A binder for the nickel-type superoxide dismutase maturation protease of Actinomycetes faces a chemically mixed site. A loop at the start of the target chain exposes backbone groups that need hydrogen-bond partners, nearby strands offer nonpolar side chains, and charged residues lie among them. The binder, here a nanobody, must bury the oily surface without stranding the polar groups. All structures and changes in binding described here are computed, and none is measured.

The target sequence, possibly a single domain of the protein, is: MKLRTSGFSRAKVEGLSMIPTLAPDETVLIRWGSQVCIGQVVVALRPDRPESLIVKRLIRGTDQGWWLEGDNPGASDDSRTFGPVPSQCIVGRVVLRLSRKGIHRIA

The starting nanobody is: QVQLVESGGGLVQPGGSLRLSCAASGSIDDVIVYGWYRQAPGEQRESVASMPQGGSPLYADSVKGRFTISRDNAKNTVALQMNSLKPEDTAVYYCHALFLGFFGFANYWGQGTQVTVSS

In silico complex, binder last:
Amino acid sequence: MKLRTSGFSRAKVEGLSMIPTLAPDETVLIRWGSQVCIGQVVVALRPDRPESLIVKRLIRGTDQGWWLEGDNPGASDDSRTFGPVPSQCIVGRVVLRLSRKGIHRIA
Amino acid sequence: QVQLVESGGGLVQPGGSLRLSCAASGSIDDVIVYGWYRQAPGEQRESVASMPQGGSPLYADSVKGRFTISRDNAKNTVALQMNSLKPEDTAVYYCHALFLGFFGFANYWGQGTQVTVSS
């Protein structure tokens, strides 16, 4: 089994935690890799349930990893619930979104 | 289509060791994470050990220092070395992979292998 560490993939947005930044009917372009910066929308493994990918905004660093939050706090289960996300759980970042209106940057 | 097949389960005394192996029945590229889960009767399935890309393994607190996840490059398999086994480790152990398939992201699970630690 070979780990995915680079390249690009398309993925469909599921859930409401990133509204208005990402909507459920949109497709995103993911750049795989652990090189991420504060303010970016990242793709991570949920550390307590690593079968689940989450898409959240990287808010800040902590001693124990990255603090991640959804842009829609009323619909987001994120670091406010399960705490910081260890750096090895970061698997990529969202670089573009594709909607019915075209290709858009991530705010 | 990918199938995961576990082996190496069995009955062992407390303090003993077992090594679980997981083989894939197809070509698996683009794995996001692989690992091991377990489920005791009446309990939720729980993560035991996970190998994410580019980083150190993640372990459940209850197994840290006793269990080691590894990849066997010669056999192209994922393994779980379980040392200092306790009765509380009794469960069905499942191999897991999350990867990019033809139709998007997919979680694949093995059929499970029973580990029984009898006091």
């Amino acid at each position: 089994m070979k780990l995915r560490t680079s390249g690009f993939s398309r993925a469909k947005v599921e859930g409401l935690s990133m509204i208005p930044t990402l909507a459920p009917d949109e497709t995103v372009l993911i750049r795989w890799g652990s090189q991420v910066c504060i303010g970016q929308v990242v793709v991570a493994l949920r550390p307590d349930r690593p079968e689940s990918l989450i898409v959240k905004r990287l808010i800040r660093g902590t001693d124990q990893g990255w603090w991640l939050e959804g842009d829609n706090p009323g619909a987001s289960d994120d670091s406010r619930t399960f705490g910081p996300v260890p750096s090895q759980c970061i698997v990529g970042r969202v670089v573009l979104r594709l909607s019915r209106k075209g290709i858009h940057r991530i705010a | 289509q990918v199938q995961l097949v576990e082996s190496g389960g069995g009955l062992v005394q407390p303090g003993g060791s077992l090594r679980l192996s997981c083989a894939a029945s197809g070509s698996i590229d683009d794995v996001i994470v692989y690992g091991w889960y377990r489920q005791a009767p009446g309990e939720q399935r729980e993560s035991v050990a996970s190998m994410p890309q580019g980083g150190s393994p993640l372990y459940a607190d209850s197994v840290k220092g006793r269990f080691t996840i590894s990849r066997d490059n010669a056999k192209n398999t994922v393994a779980l070395q379980m040392n200092s086994l306790k009765p509380e480790d009794t469960a069905v152990y499942y191999c897991h992979a999350l990867f990019l398939g033809f139709f998007g992201f997919a979680n694949y699970w093995g059929q499970g292998t029973q580990v029984t630690v009898s006091s």

Numbering runs sequentially along each chain rather than following an antibody scheme. At the outset, the binder's CDR1 loop pairs its backbone with target K2 and R4, CDR2 lies against target Q88 and V91, and the framework and CDR3 meet target P50, E51 and L53.

## Trial 1: Positions 55 and 56

The replacements are G to L at position 55 and S to T at position 56, both in CDR2. The variant is predicted to bind far more weakly than the starting design, which is kept. Both original residues only graze target Q88, and the variant yields no reliable pose. Glycine permits backbone turns that leucine resists, so the loop may be distorted, but the two effects cannot be separated.

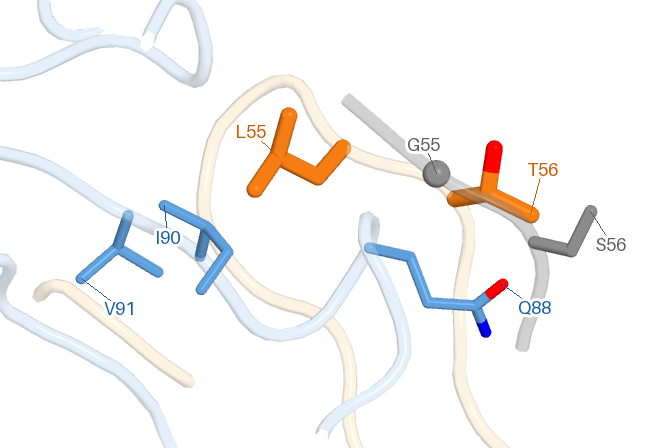
G to L at position 55 and S to T at position 56 near target Q88, I90 and V91, with old side chains gray, new ones orange and target residues blue. Throughout, dashed lines are the polar contacts of just the one model drawn; only those that persist from model to model count as bonds in the text.

## Trial 2: Position 100

With L to Q at position 100, in CDR3, the design is expected to come out ahead of the start. The leucine has no lasting contact with the target, whereas the glutamine hydrogen-bonds to target S9. An amide plausibly suits this polar spot better than a hydrocarbon. Elsewhere, binder Y37 gains packing on target P50, and binder D30 loses its backbone bond to target K2. This becomes the best design so far.

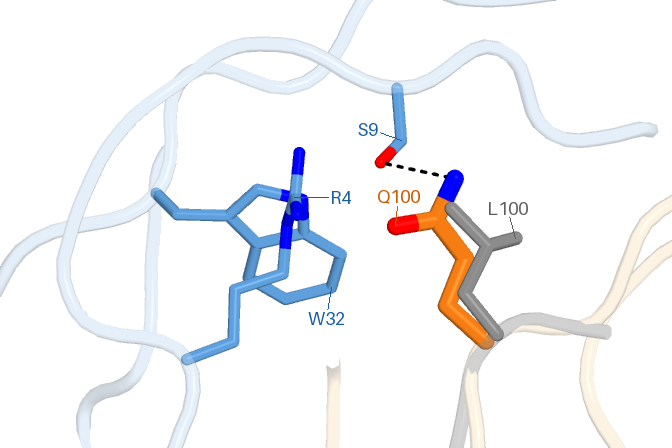
L to Q at position 100, with target R4, S9 and W32.

## Trial 3: Positions 28, 34 and 52

This trial combines I to L at position 28 and Y to H at position 34, in CDR1, with P to S at position 52, in CDR2. The predicted call is worse than the best design so far. Binder L28 settles against target M1, and H34 keeps the tyrosine's contacts with target M1 and L3. The serine trades proline's packing on target Q88 for a bond to its backbone, while binder Q53 and L58 lose packing. No single replacement can be blamed, and none is kept.

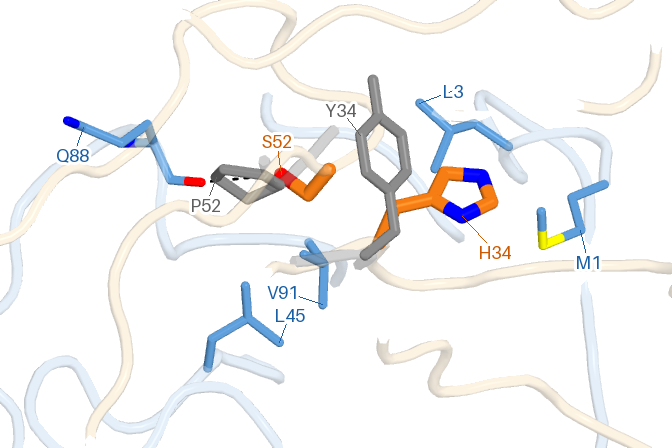
P to S at position 52 and Y to H at position 34, with target M1, L3, L45, Q88 and V91.

## Trial 4: Positions 54 and 103

G to F at position 54, in CDR2, comes with F to L at position 103, in CDR3. Against the best design so far, modelled binding is weaker. The glycine hardly reaches target Q88, but the new ring lies on target T5, G7 and W32. Position 103 stays unengaged. The pose shifts, costing binder D30 its salt bridge to target R4 and binder V31 its backbone bond to target K2. Those losses may outweigh the added packing, and the pair is dropped.

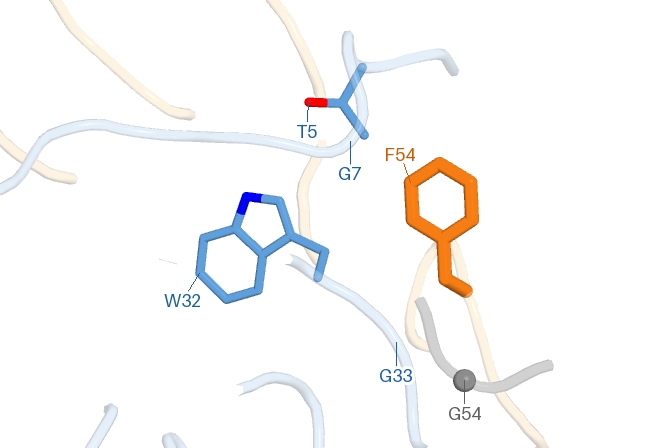
G to F at position 54, with target T5, G7, W32 and G33 and the old binder laid onto the new pose.

## Trial 5: Position 52

P to N at position 52 is expected to fall behind the best design so far. In place of proline's packing on target Q88, the asparagine bonds to that residue's backbone and touches target L45 and V91. Binder L58, however, loses its hold on target P86 and Q88. The new bond apparently does not repay the rearrangement in this setting, so proline stays.

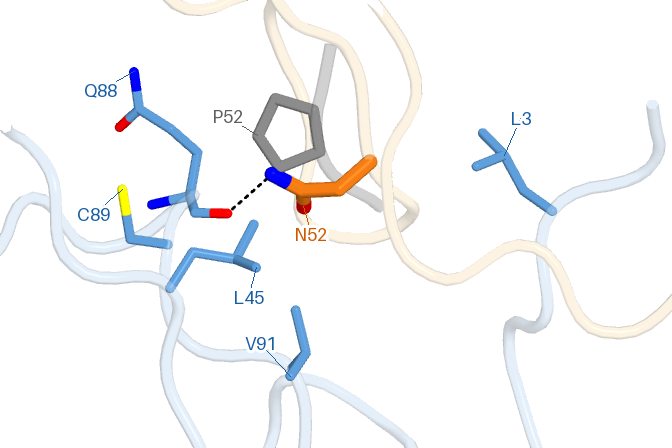
P to N at position 52, with target L3, L45, Q88, C89 and V91.

## Trial 6: Position 34

For Y to N at position 34, the computed verdict is worse. The tyrosine spans target M1 and L3, while the shorter asparagine reaches only M1. Binder I32, Y37 and Q53 also lose packing. A small amide is probably a poor cover for these nonpolar side chains, and tyrosine is retained.

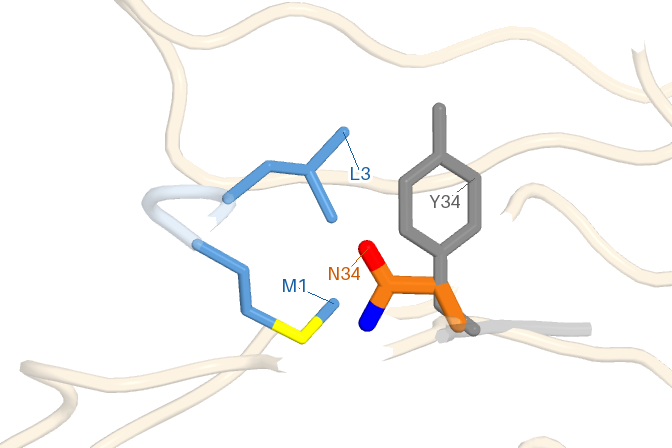
Y to N at position 34, with target M1 and L3.

## Trial 7: Positions 32 and 54

I to V at position 32, in CDR1, is paired with G to F at position 54. The variant is predicted to bind far more weakly than the best design so far. The isoleucine touches target R4, W32 and V91, whereas the smaller valine meets target W32 and L53. Binder F54 also leans on W32, and binder V31 loses its contacts with target K2 and L3. The grip on the target's opening loop seems to loosen, and neither replacement is kept.

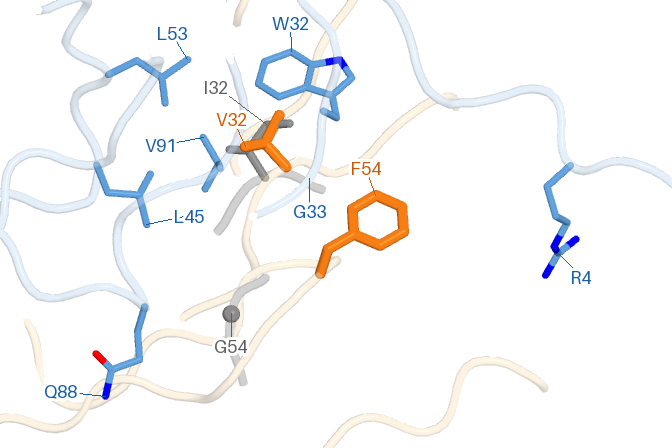
I to V at position 32 and G to F at position 54, with target R4, W32, G33, L45, L53, Q88 and V91.

## Trial 8: Position 34

Y to F at position 34 should, by prediction, trail the best design so far. Only a hydroxyl is removed, yet the ring loses target L3 and keeps just M1. Binder V31 also lets go of target M1 and K2. Aromatic character alone appears insufficient, although the tyrosine shows no hydrogen bond to the target that would explain why. Tyrosine stays.

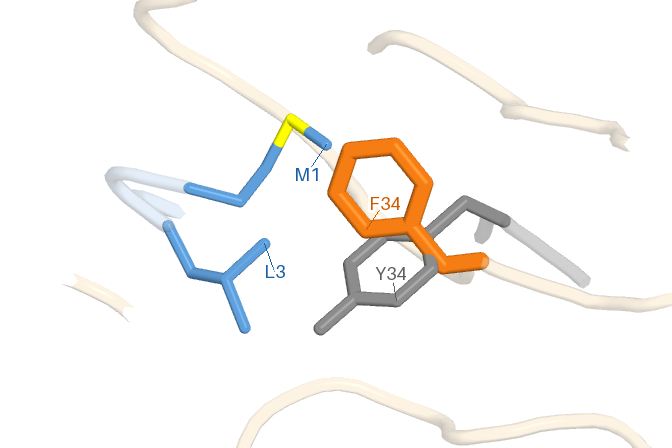
Y to F at position 34, with target M1 and L3.

## Trial 9: Position 52

With P to T at position 52, the predicted call is no real difference. Threonine bonds to the backbone of target Q88 and packs on target L45, consistent with its having both a hydroxyl and a methyl group. Binder L58 moves from target P86 and Q88 toward target P47 and P50. Gains and losses seem to cancel, and the best design so far keeps its proline.

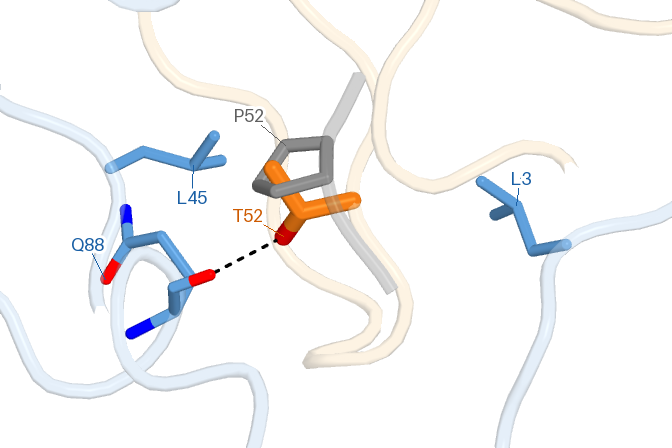
P to T at position 52, with target L3, L45 and Q88.

## Trial 10: Position 50

The variant with S to A at position 50, in CDR2, binds more weakly in the model than the best design so far. Both side chains rest on target P50, but binder Y37 loses its packing there. The serine hydroxyl may help organize its neighbors, though the contacts do not establish this. Serine is retained.

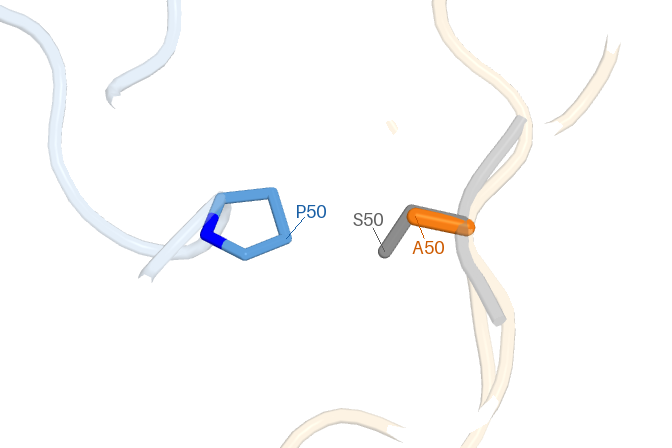
S to A at position 50 of the binder, with target P50.

## Trial 11: Positions 54 and 57

G to F at position 54 with P to T at position 57, both in CDR2, is expected to finish far behind the best design so far. The ring covers target T5, G7 and W32, while the threonine loses proline's light touch on target Q88. Binder V31 gives up its backbone bonds to target K2 and R4. As in trials 4 and 7, a ring against W32 accompanies weakened CDR1 pairing, a likely cost. The pair is discarded.

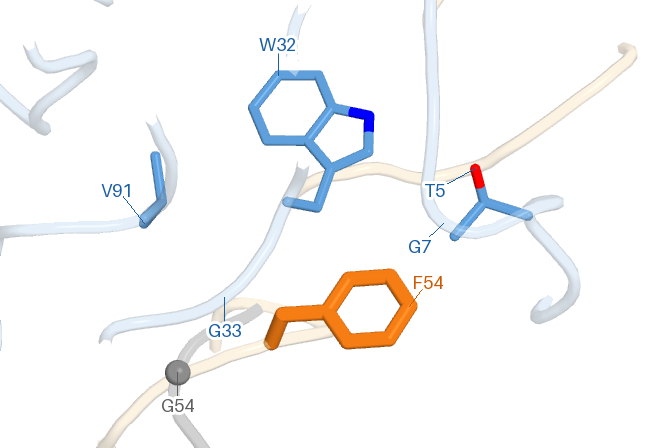
G to F at position 54, with target T5, G7, W32, G33 and V91 and the old binder laid onto the new pose.

## Trial 12: Positions 34 and 52

For Y to V at position 34 together with P to L at position 52, the computed verdict is worse. Leucine extends the packing from target Q88 to target L45 and C89, but valine reaches only target M1, leaving L3. Binder V31 and I32 lose packing too. This resembles the other losses at position 34, although the leucine's share is unknown. Neither is carried forward.

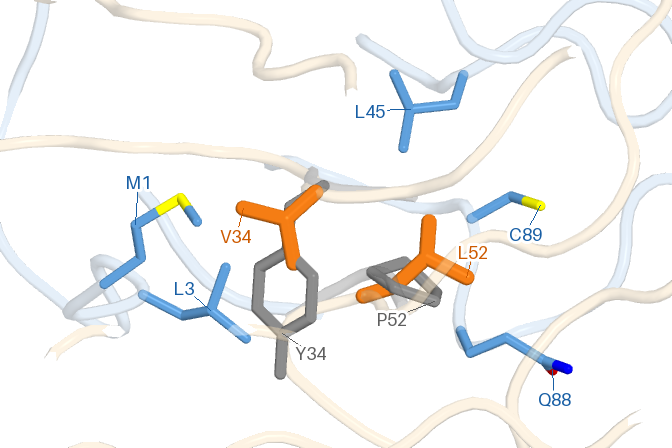
P to L at position 52 and Y to V at position 34, with target M1, L3, L45, Q88 and C89.

## Trial 13: Position 58

L to V at position 58, in CDR2, gives far weaker predicted binding than the best design so far. Leucine lies across target P86, Q88 and C89, and with valine no dependable pose emerges. The shorter side chain, branched next to the backbone, may be unable to span this patch. Leucine stays.

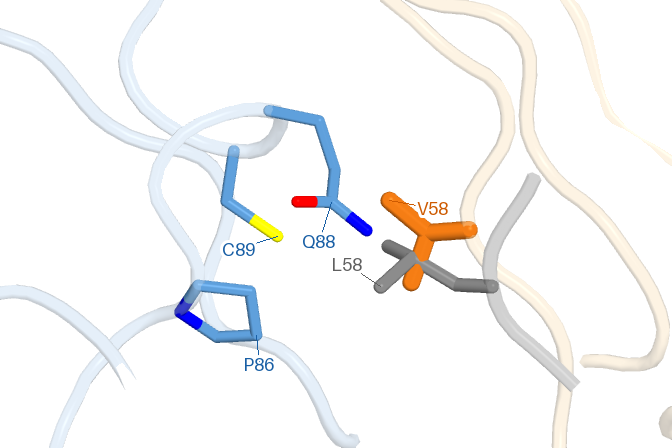
L to V at position 58, with target P86, Q88 and C89.

## Trial 14: Position 58

L to I at position 58 is expected to come out behind the best design so far. Isoleucine holds target Q88 and C89 but misses P86, and binder V31 and I32 lose packing on target K2 and R4. Since isoleucine matches leucine in size, shape seems to matter, with a branch farther from the backbone giving better reach. Leucine again remains.

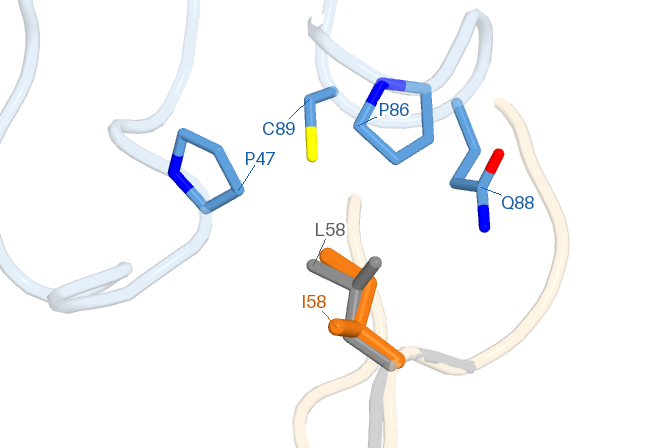
L to I at position 58, with target P47, P86, Q88 and C89.

## Trial 15: Positions 52 and 54

P to N at position 52 is combined with G to F at position 54, and the predicted call is better. The asparagine bonds to the backbone of target Q88. The ring now sits on target T5, G33, S34 and V91, away from W32. Binder D30 regains its backbone bond to target K2, and binder Q53 bonds to the backbone of target R4, although binder L58 loses some packing.

Asparagine alone loses in trial 5, and the phenylalanine loses with its other partners. The two therefore appear to cooperate, perhaps because N52 lets the ring settle without disturbing CDR1. Both enter the best design so far.

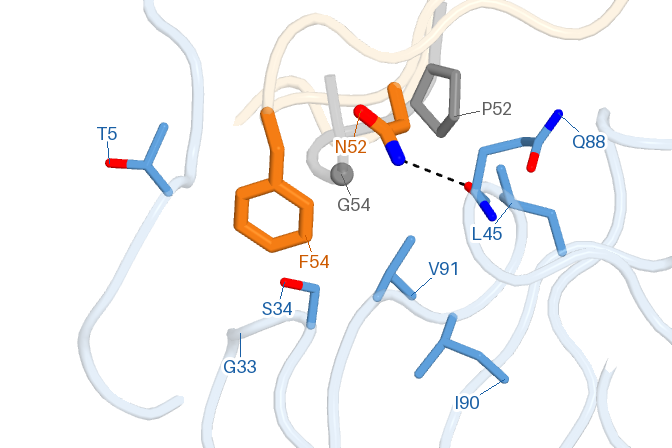
G to F at position 54 and P to N at position 52, with target T5, G33, S34, L45, Q88, I90 and V91 and the old binder laid onto the new pose.

## Trial 16: Positions 31 and 53

V to L at position 31, in CDR1, comes with Q to L at position 53, in CDR2. Modelled binding is weaker than for the best design so far. Binder L31 keeps the backbone pairing and the contact with target L3, but loses target M1. Binder L53 cannot make glutamine's bond to the backbone of target R4, and it exchanges target T5 for W32. Either change could contribute, and both are dropped.

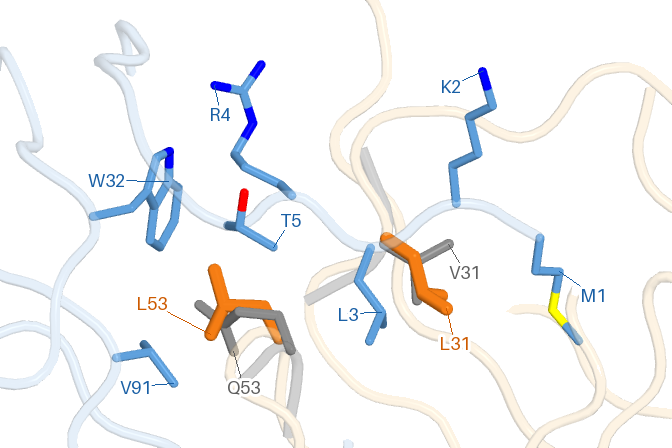
Q to L at position 53 and V to L at position 31, with target M1, K2, L3, R4, T5, W32 and V91.

## Trial 17: Positions 53, 57 and 103

The replacements are Q to L at position 53, P to T at position 57 and F to L at position 103. Together they are expected to trail the best design so far. Position 53 again loses its bond to target R4, position 57 loses a backbone hydrogen bond to target Q88, and position 103 remains out of steady contact. The missing polar links are a plausible cause, and nothing is kept.

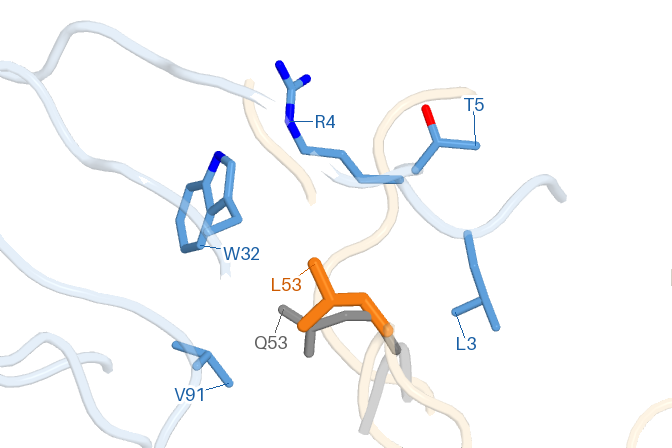
Q to L at position 53, with target L3, R4, T5, W32 and V91.

## Trial 18: Position 53

For Q to L at position 53 alone, the computed verdict is worse. Leucine packs on target R4, W32 and V91, but the bond to the R4 backbone disappears. Binder I32 loses target R4 and V91, and binder I28 loses its backbone bond to target K2. This isolates the replacement shared by the previous two trials and suggests that the amide matters more than extra nonpolar surface. Glutamine stays.

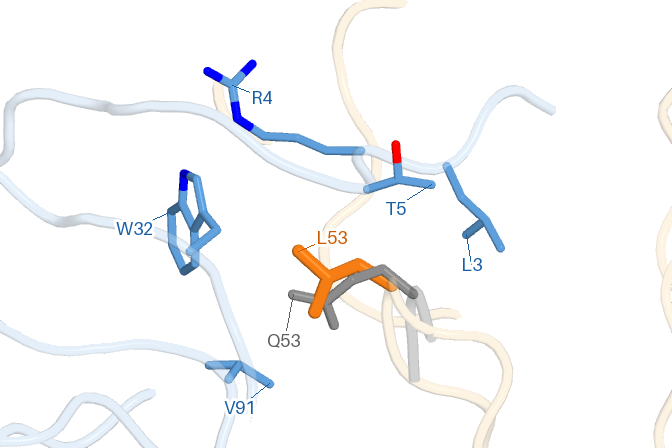
Q to L at position 53, with target L3, R4, T5, W32 and V91.

## Trial 19: Positions 99, 102 and 103

CDR3 receives F to L at position 99, F to G at position 102 and F to L at position 103. The variant is predicted to bind more tightly than the best design so far, and replaces it. None of the original rings holds the target steadily. Binder L99 stays unengaged and G102 brushes target R10, but L103 packs on target R10 and A11 and pairs its backbone with target K12. Because L103 makes no such contacts in trials 4 and 17, its neighbors may free the loop to reach this strand. The credit belongs to the set.

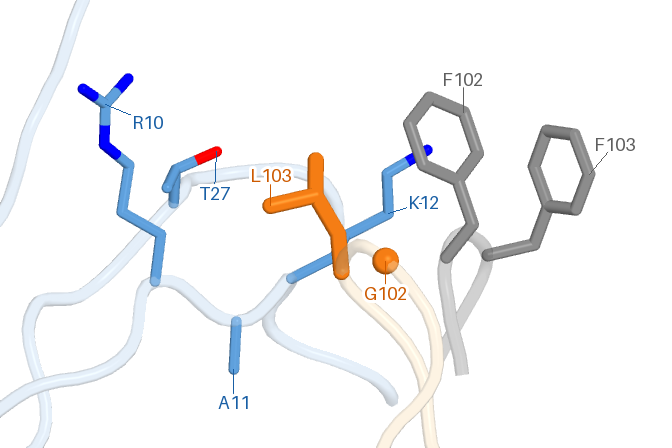
F to L at position 103 and F to G at position 102, with target R10, A11, K12 and T27 and the old binder laid onto the new pose.

## What the target wants

The overall best design comes from trial 19 and carries N52, F54, L99, Q100, G102 and L103. It is predicted to bind far better than the start, with a confidently modelled interface.

Its sequence is: QVQLVESGGGLVQPGGSLRLSCAASGSIDDVIVYGWYRQAPGEQRESVASMNQFGSPLYADSVKGRFTISRDNAKNTVALQMNSLKPEDTAVYYCHALLQGGLGFANYWGQGTQVTVSS

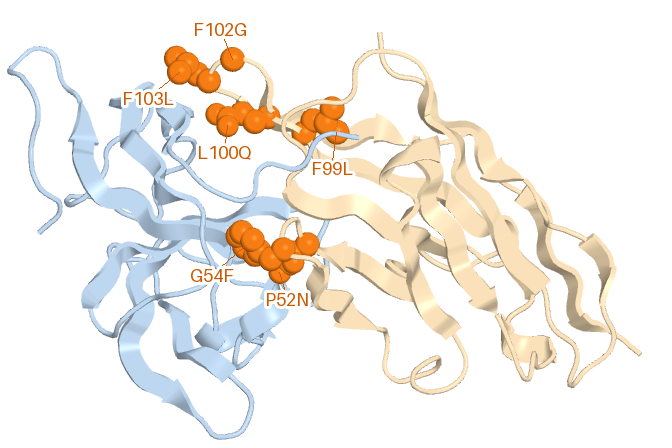
The whole final complex, with the target pale blue, the binder pale orange and side chains that differ from the start as orange spheres.

The predictions favor a CDR1 backbone paired with target K2 and R4, supported by the salt bridge from binder D30 and by nonpolar V31 and I32. They prefer tyrosine at position 34, covering target M1 and L3. Binder Y37 hydrogen-bonds to target E51, and beside target P50 serine is preferred to alanine at position 50.

In CDR2, they favor amides at positions 52 and 53, bonding to the backbones of target Q88 and R4, provided that N52 comes together with the ring of F54. Leucine is the preferred shape at position 58. In CDR3, they favor Q100 for target S9, and L99, G102 and L103 as a group for reaching target R10 to K12.

The predictions discourage smaller side chains at position 34, leucine at position 53, valine or isoleucine at position 58, and the joint enlargement of positions 55 and 56. Added packing tends not to pay when it comes at the expense of hydrogen bonds to the target's backbone.